# Shaping a nanobody against flagellar protein FliT

This site on FliT, a flagellar protein from Pseudidiomarina, mixes greasy leucines and methionine with polar and acidic side chains on a mostly helical surface. A binder must cover the nonpolar patches while compensating any polar groups it strips of water. Every structure and binding effect described here is computed, not measured.

Target: MSYQALLEHSNKMLDSVRNGDWDTLIETEVEYVREVERLSYAESGVELSDEQKLQKMTLLHTIMDQDREIRERLIERRAKLEETLLSMQKKQQLEHSYRN

Starting nanobody: QVQLVESGGGLVQAGGSLRLSCTASGRTSSILTMAWFRQAPGKEREFLATVWLPSGSIYYMDSVKGRFTISRDKGKNTVYLQMDSLKPEDTAVYYCTALLREDLDEKYWGQGTQVTVSS

The predicted pose of the binder on its target:
Amino acid sequence: MSYQALLEHSNKMLDSVRNGDWDTLIETEVEYVREVERLSYAESGVELSDEQKLQKMTLLHTIMDQDREIRERLIERRAKLEETLLSMQKKQQLEHSYRN
Amino acid sequence: QVQLVESGGGLVQAGGSLRLSCTASGRTSSILTMAWFRQAPGKEREFLATVWLPSGSIYYMDSVKGRFTISRDKGKNTVYLQMDSLKPEDTAVYYCTALLREDLDEKYWGQGTQVTVSS
């Protein structure tokens, strides 16, 4: 049982957000959720070795930190889109007033 | 690649103290966590304590909680293990390990440092 695939999905989600690749982010999130479900099932009734405990703790801390950055960048993107929409509405209003 | 070097082991009487150091070199920016393990003769490696480097969050196993303290020097890529109230049962080779962002399944280990606690 390995936690590496989940970390790889989270890393790819973070890279996607940093590069503004929103399509890849959405696709990778689907795979991420599937891997979370697979690990939860695989861990059911299993006692982790000391090395696996360290791997899981490292994964969880890393994912929490990366999810925080992903959320922050998504909020920033939403704010930029809202700002752009407002600017376009102001331009459209100005054009409408000249046409009357 | 990451290289780990432990130091600070030695012979100490029961009730005494030792401070172990582990210094990382190489691709240290990829390190997510550093941890201490030990291995007594004829036993499996035992996890002791870890620090998650980005935030400094620390975790101890119950067997050493209250007696051992992990800390770090963020600027020098060095972690420490302060061991107090040492017992003969603490006699082991102490290992530092690091887990990297790129592959959690590939752990980097130091060569180990011997700690011997005499009664």

Numbering runs sequentially along each chain and follows no antibody scheme. Each design makes swaps in the working design, the best so far.

## Design 1: Leucine 104 to isoleucine

Leu104, in the binder's CDR3 loop, rests against target Leu7, Thr58 and Leu59, and its backbone hydrogen-bonds to target Gln4 and Gln55. The swap is predicted to strengthen binding and is kept.

Ile104 trades target Thr58 for Tyr3. Binder Arg101 gains a hydrogen bond to target Gln4, and binder Asp105 gains bonds to target Tyr3 and Gln55. Branching closer to the backbone may seat the whole loop better.

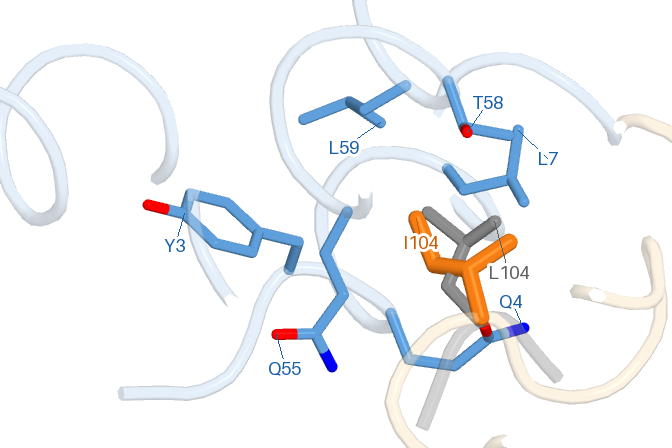
Leucine 104 to isoleucine, with the old side chain gray, the new one orange, and target residues including Tyr3, Leu7 and Leu59 blue. Throughout, dashed lines are the polar contacts of just the one model drawn; the description keeps to bonds found in a majority of the models.

## Design 2: Threonine 97 to arginine, leucine 99 to threonine

In CDR3, Thr97 grazes target Leu54, while Leu99 lies against target Leu54, Gln55 and Thr58. Predicted binding verdict: much worsened.

The model cannot place this binder reliably, so no contacts explain the result. Added charge and polarity beside a target leucine are plausible costs.

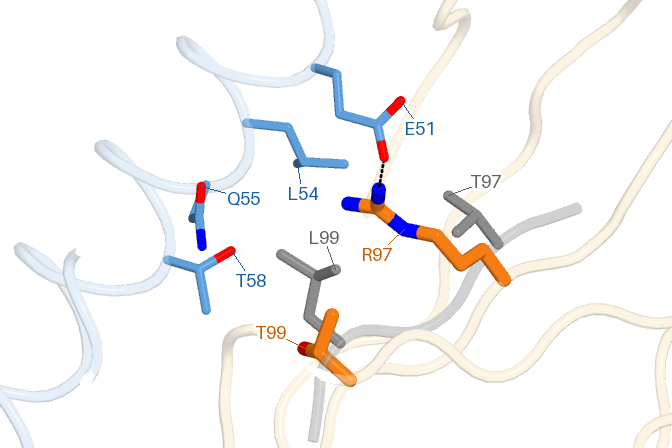
Threonine 97 to arginine and leucine 99 to threonine, with target Glu51, Leu54, Gln55 and Thr58.

## Design 3: Tryptophan 52 to phenylalanine, aspartate 103 to asparagine

Trp52, in the binder's CDR2, touches target His61, Thr62 and Asp65, hydrogen-bonding to Thr62. CDR3's Asp103 only brushes target Gln4. With both swaps, modelled binding appears enhanced, and both are carried forward.

Phe52 covers target Met57, Thr58 and His61, Asn103 stays peripheral, and binder Arg101 loses its bond to target Gln4. The smaller ring may fit this patch better, though neither swap is tested alone.

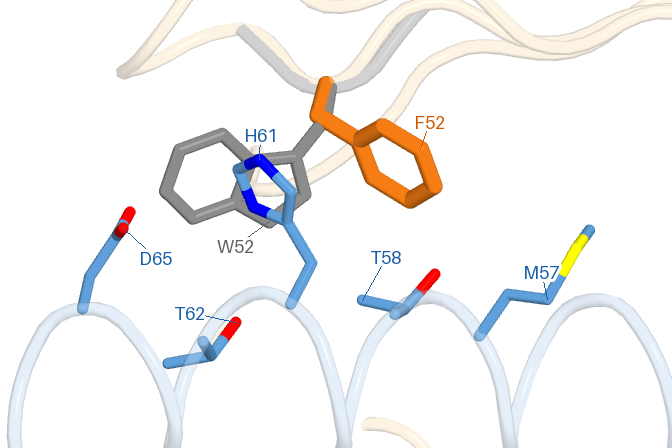
Tryptophan 52 to phenylalanine, with target Met57, Thr58, His61, Thr62 and Asp65.

## Design 4: Phenylalanine 52 to serine, glutamate 102 to threonine

Binder Phe52 covers target Met57, Thr58 and His61, and the backbone of CDR3's Glu102 bonds to target Gln4. The pair is predicted to weaken binding greatly.

Both new residues merely skim the target, and binder Asp105 loses its bonds to target Tyr3 and Gln55. Lost ring packing, a disturbed CDR3 or both could be responsible.

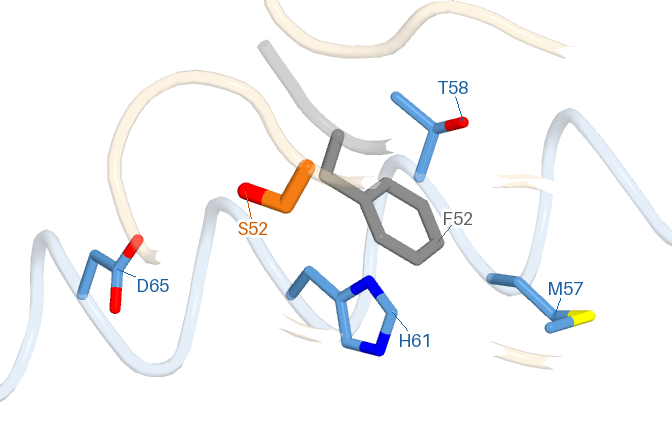
Phenylalanine 52 to serine, with target Met57, Thr58, His61 and Asp65.

## Design 5: Serine 55 to aspartate

Binder Ser55, in CDR2, hydrogen-bonds to target His61. Computed binding verdict: steady, so serine stays.

Asp55 keeps that bond but sits near the like charge of target Asp65. New hydrogen bonds form elsewhere, while binder Phe52 slips off target Met57 and Thr58. Gains and losses may cancel.

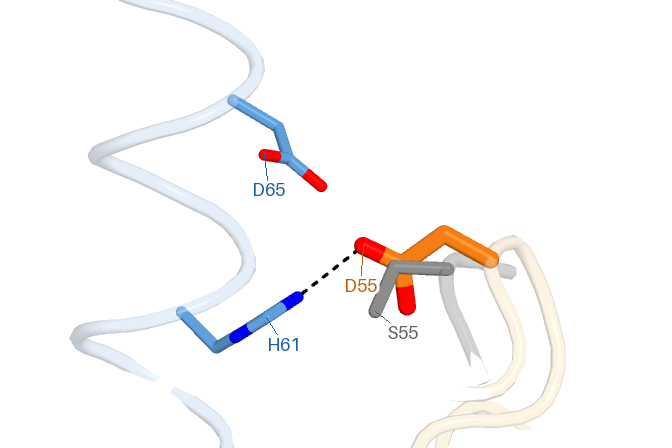
Serine 55 to aspartate, with target His61 and Asp65.

## Design 6: Glutamate 102 to glutamine

Binder Glu102 holds target Gln4 through its backbone. With glutamine present, predicted binding appears unaffected, and the swap is not kept.

The bond persists, as suits a contact that does not use the side chain.

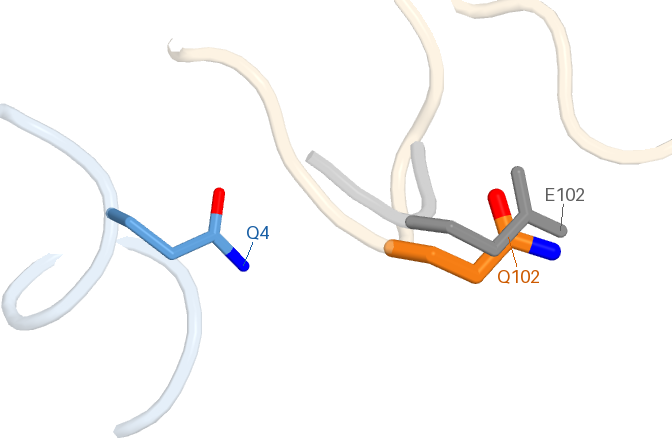
Glutamate 102 to glutamine, with target Gln4.

## Design 7: Tyrosine 59 to leucine, leucine 99 to valine

CDR2's Tyr59 leans on target Met57, and binder Leu99 on target Leu54, Gln55 and Thr58. These swaps are expected to weaken binding sharply.

No trustworthy arrangement of the complex emerges. Shrinking both side chains might leave gaps, but their effects cannot be separated.

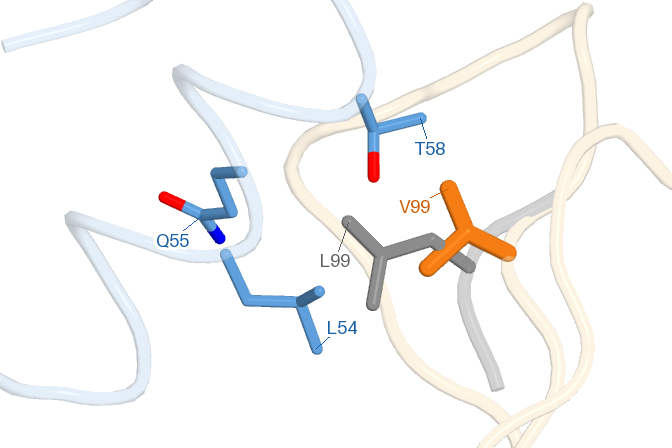
Leucine 99 to valine, with target Leu54, Gln55 and Thr58.

## Design 8: Aspartate 105 to leucine

CDR3's Asp105 hydrogen-bonds to target Ser2 and the backbone of target Tyr3, while its own backbone bonds to target Gln55. Predicted binding verdict: much worsened.

Leu105 touches only target Met1, and binder Ile104 loses target Leu7 and Leu59. Aspartate is well suited to accepting hydrogen bonds at the start of a helix, and that anchor probably supports the neighboring packing.

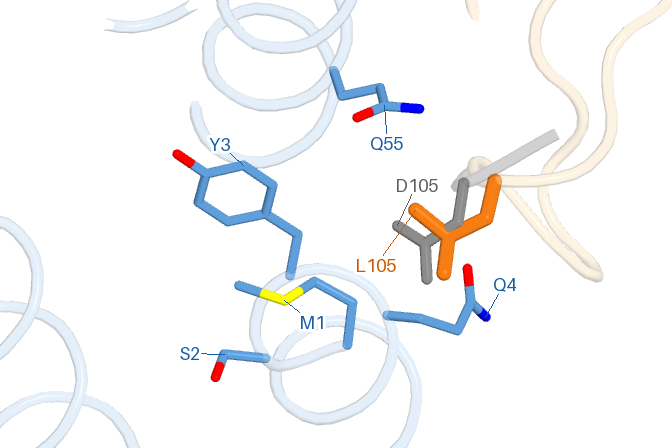
Aspartate 105 to leucine, with target Met1, Ser2, Tyr3 and Gln55.

## Design 9: Lysine 107 to isoleucine

CDR3's Lys107 lies against target Glu51 and forms a salt bridge with it. With isoleucine there, computed binding appears enhanced, and the swap joins the working design.

Ile107 gives up the bridge and contacts target Glu51 and Gln55. Salt bridges often yield little because both charges must shed water, so broader packing may be worth more.

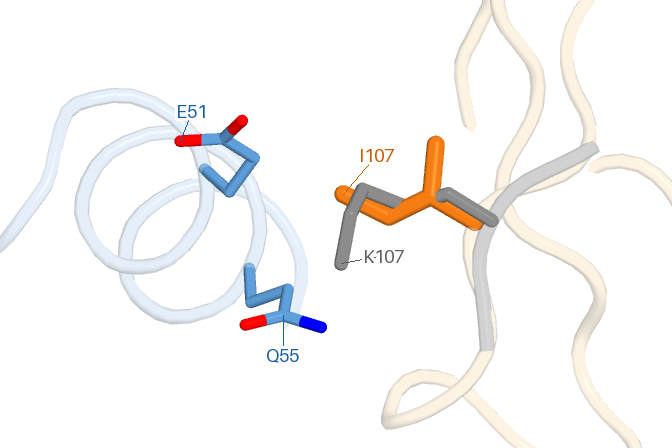
Lysine 107 to isoleucine, with target Glu51 and Gln55.

## Design 10: Phenylalanine 52 to leucine, isoleucine 104 to threonine

Binder Phe52 meets target Met57, Thr58 and His61, and binder Ile104 meets target Tyr3, Leu7 and Leu59. Together the swaps are predicted to weaken binding greatly.

Leu52 retains only target His61. Thr104 keeps its backbone bonds and adds a bond to target Gln4, but loses its packing. Binder Thr33, Ser55 and Asp105 also lose hydrogen bonds. Reduced nonpolar contact at either position could be the cause.

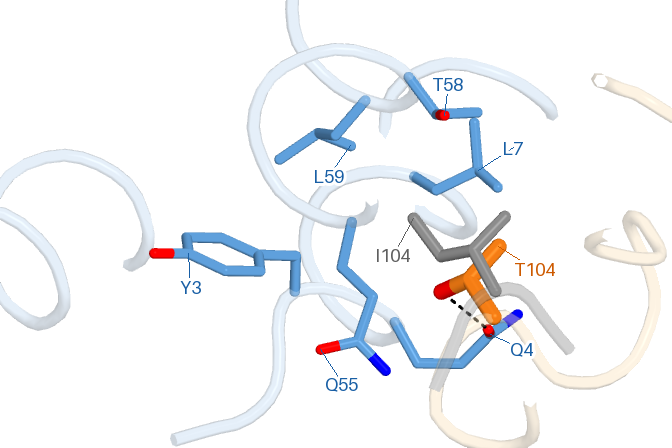
Isoleucine 104 to threonine, with target Tyr3, Gln4, Leu7 and Leu59.

## Design 11: Serine 57 to valine, leucine 99 to isoleucine

CDR2's Ser57 scarcely reaches target His61, while binder Leu99 contacts target Leu54, Gln55 and Thr58. Modelled binding verdict: steady, and neither swap is kept.

Val57 settles against target His61 and Ile99 preserves leucine's partners, but binder Ile104 loses its backbone bond to target Gln55. These changes seem minor or offsetting.

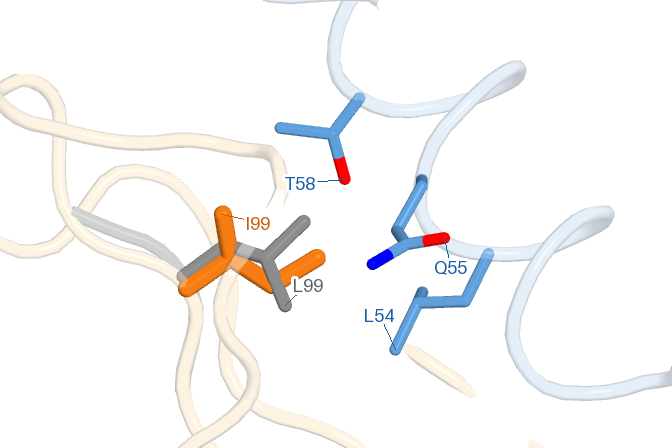
Leucine 99 to isoleucine, with target Leu54, Gln55 and Thr58.

## Design 12: Threonine 33 to valine

Thr33, in the binder's CDR1, touches and hydrogen-bonds to target Thr58. The swap is predicted to leave binding about as it is, so threonine stays.

Val33 keeps the contact without the bond, suggesting that shape matters more here than the hydroxyl.

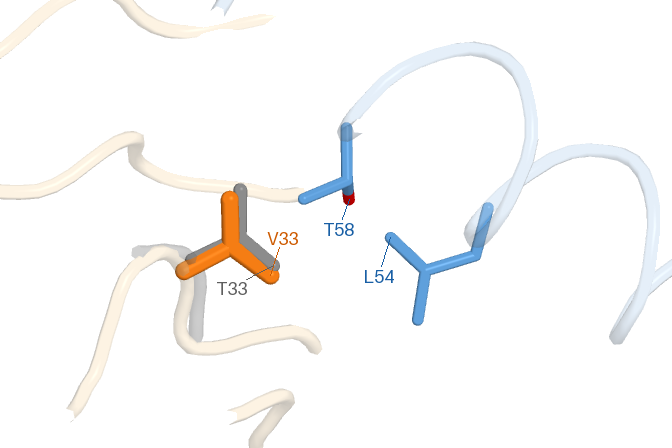
Threonine 33 to valine, with target Leu54 and Thr58.

## Design 13: Aspartate 105 to serine

Binder Asp105 bonds to target Ser2, Tyr3 and Gln55. Predicted binding verdict: worsened.

Ser105 keeps only the backbone bond to target Gln55. Polarity alone seems insufficient, and aspartate's reach or charge probably matters.

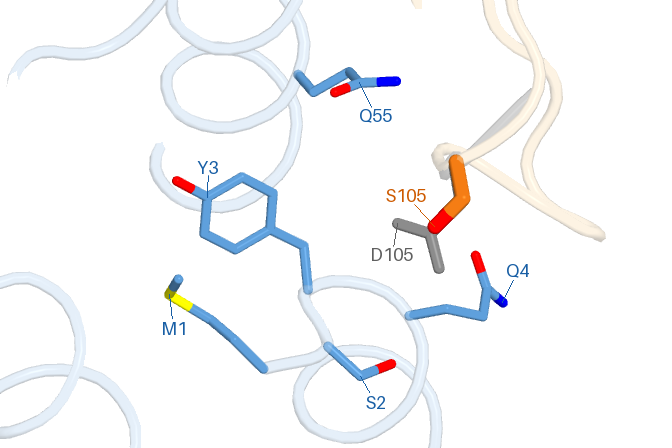
Aspartate 105 to serine, with target Ser2, Tyr3 and Gln55.

## Design 14: Glutamate 102 to aspartate

Binder Glu102 makes its backbone bond to target Gln4. With aspartate present, modelled binding appears unaffected, and glutamate stays.

The bond survives again, so side-chain length seems to matter little while the backbone stays in place.

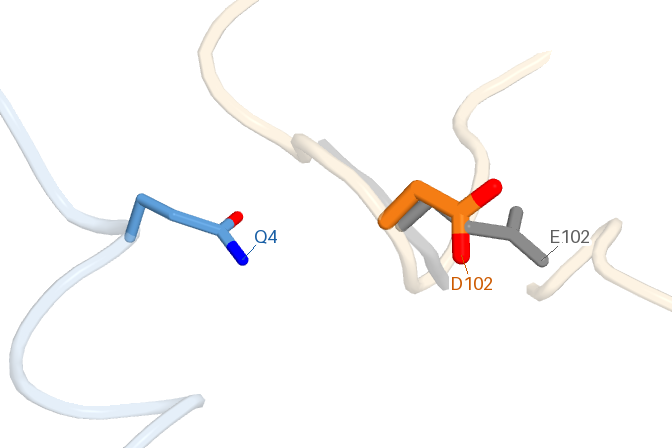
Glutamate 102 to aspartate, with target Gln4.

## Design 15: Leucine 99 to isoleucine

Binder Leu99 sits against target Leu54, Gln55 and Thr58. Alone, this swap is expected to leave binding essentially unchanged, and it is set aside.

Ile99 keeps those contacts, though binder Ile104 again loses its bond to target Gln55. An equally large nonpolar side chain apparently suffices.

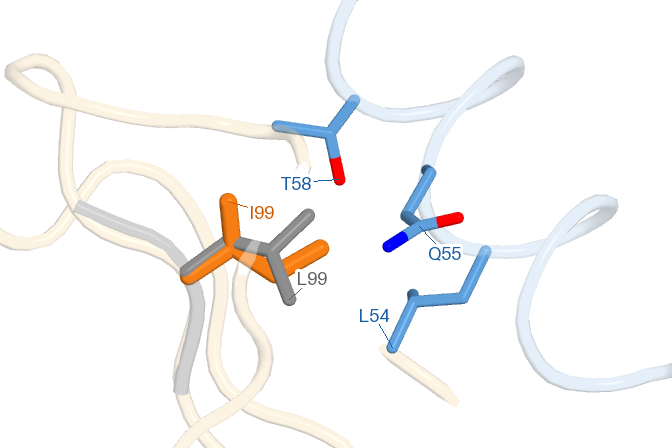
Leucine 99 to isoleucine, beside target Leu54, Gln55 and Thr58.

## Design 16: Serine 57 to valine

Binder Ser57 lightly brushes target His61. Computed binding verdict: steady, so serine remains.

Val57 makes fuller contact with that histidine, which seems to add little.

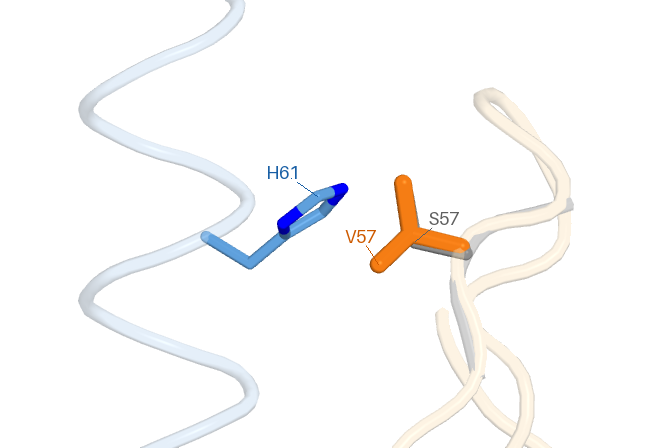
Serine 57 to valine, with target His61.

## Design 17: Phenylalanine 52 to tyrosine, serine 55 to arginine

Binder Phe52 covers target Met57, Thr58 and His61, and binder Ser55 bonds to that histidine. With both swaps, predicted binding appears unaffected, and neither is kept.

Tyr52 shifts onto target His61, Thr62 and Asp65, hydrogen-bonding to the last. Arg55 forms a salt bridge with target Asp65 but approaches target Arg68. Repulsion and lost contacts may offset the new bonds.

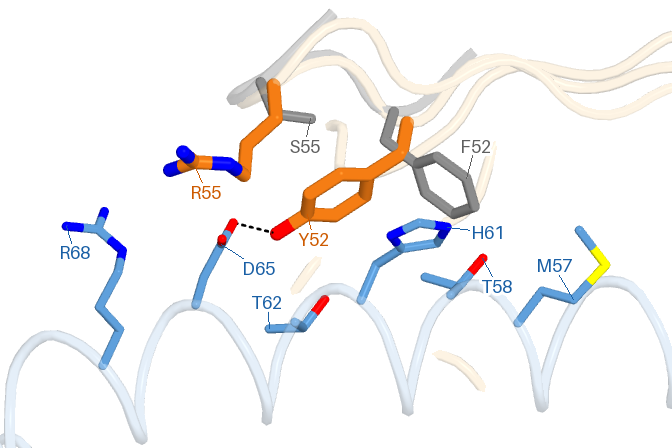
Phenylalanine 52 to tyrosine and serine 55 to arginine, with target Met57, His61, Asp65 and Arg68.

## What this target wants from a binder

The best overall is design 9, predicted to bind far better than the start. It carries tryptophan 52 to phenylalanine, aspartate 103 to asparagine, leucine 104 to isoleucine and lysine 107 to isoleucine.

Final sequence: QVQLVESGGGLVQAGGSLRLSCTASGRTSSILTMAWFRQAPGKEREFLATVFLPSGSIYYMDSVKGRFTISRDKGKNTVYLQMDSLKPEDTAVYYCTALLRENIDEIYWGQGTQVTVSS

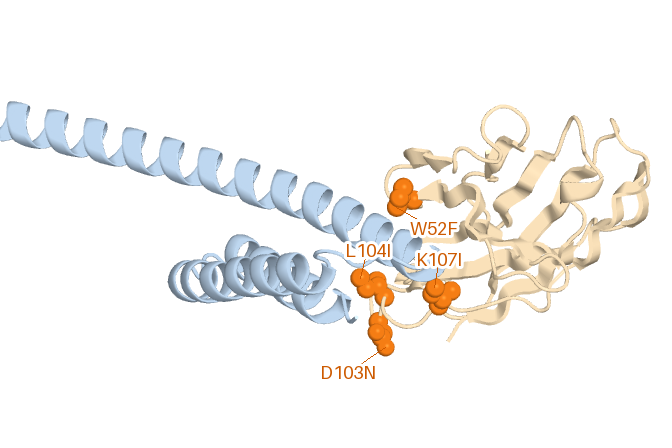
The final complex, with the target pale blue, the binder pale orange and the changed side chains as orange spheres.

The predictions favor nonpolar packing secured by a precise polar anchor. In the binder, that means isoleucine at 104 against target Tyr3, Leu7 and Leu59, aspartate at 105 for target Ser2 and Tyr3, and isoleucine over lysine at 107. Leucine or isoleucine suits binder position 99, over target Leu54, which the binder's unvaried framework residues Phe37 and Phe47 also cover. An aromatic ring appears preferred at binder position 52, though that evidence comes only from paired swaps.

Binder positions 33, 55, 57 and 102 tolerate the single swaps tried, without predicted gain. The predictions argue against replacing binder Asp105 and, less certainly, against small or nonaromatic residues at 52 and smaller or more polar ones at 99 and 104.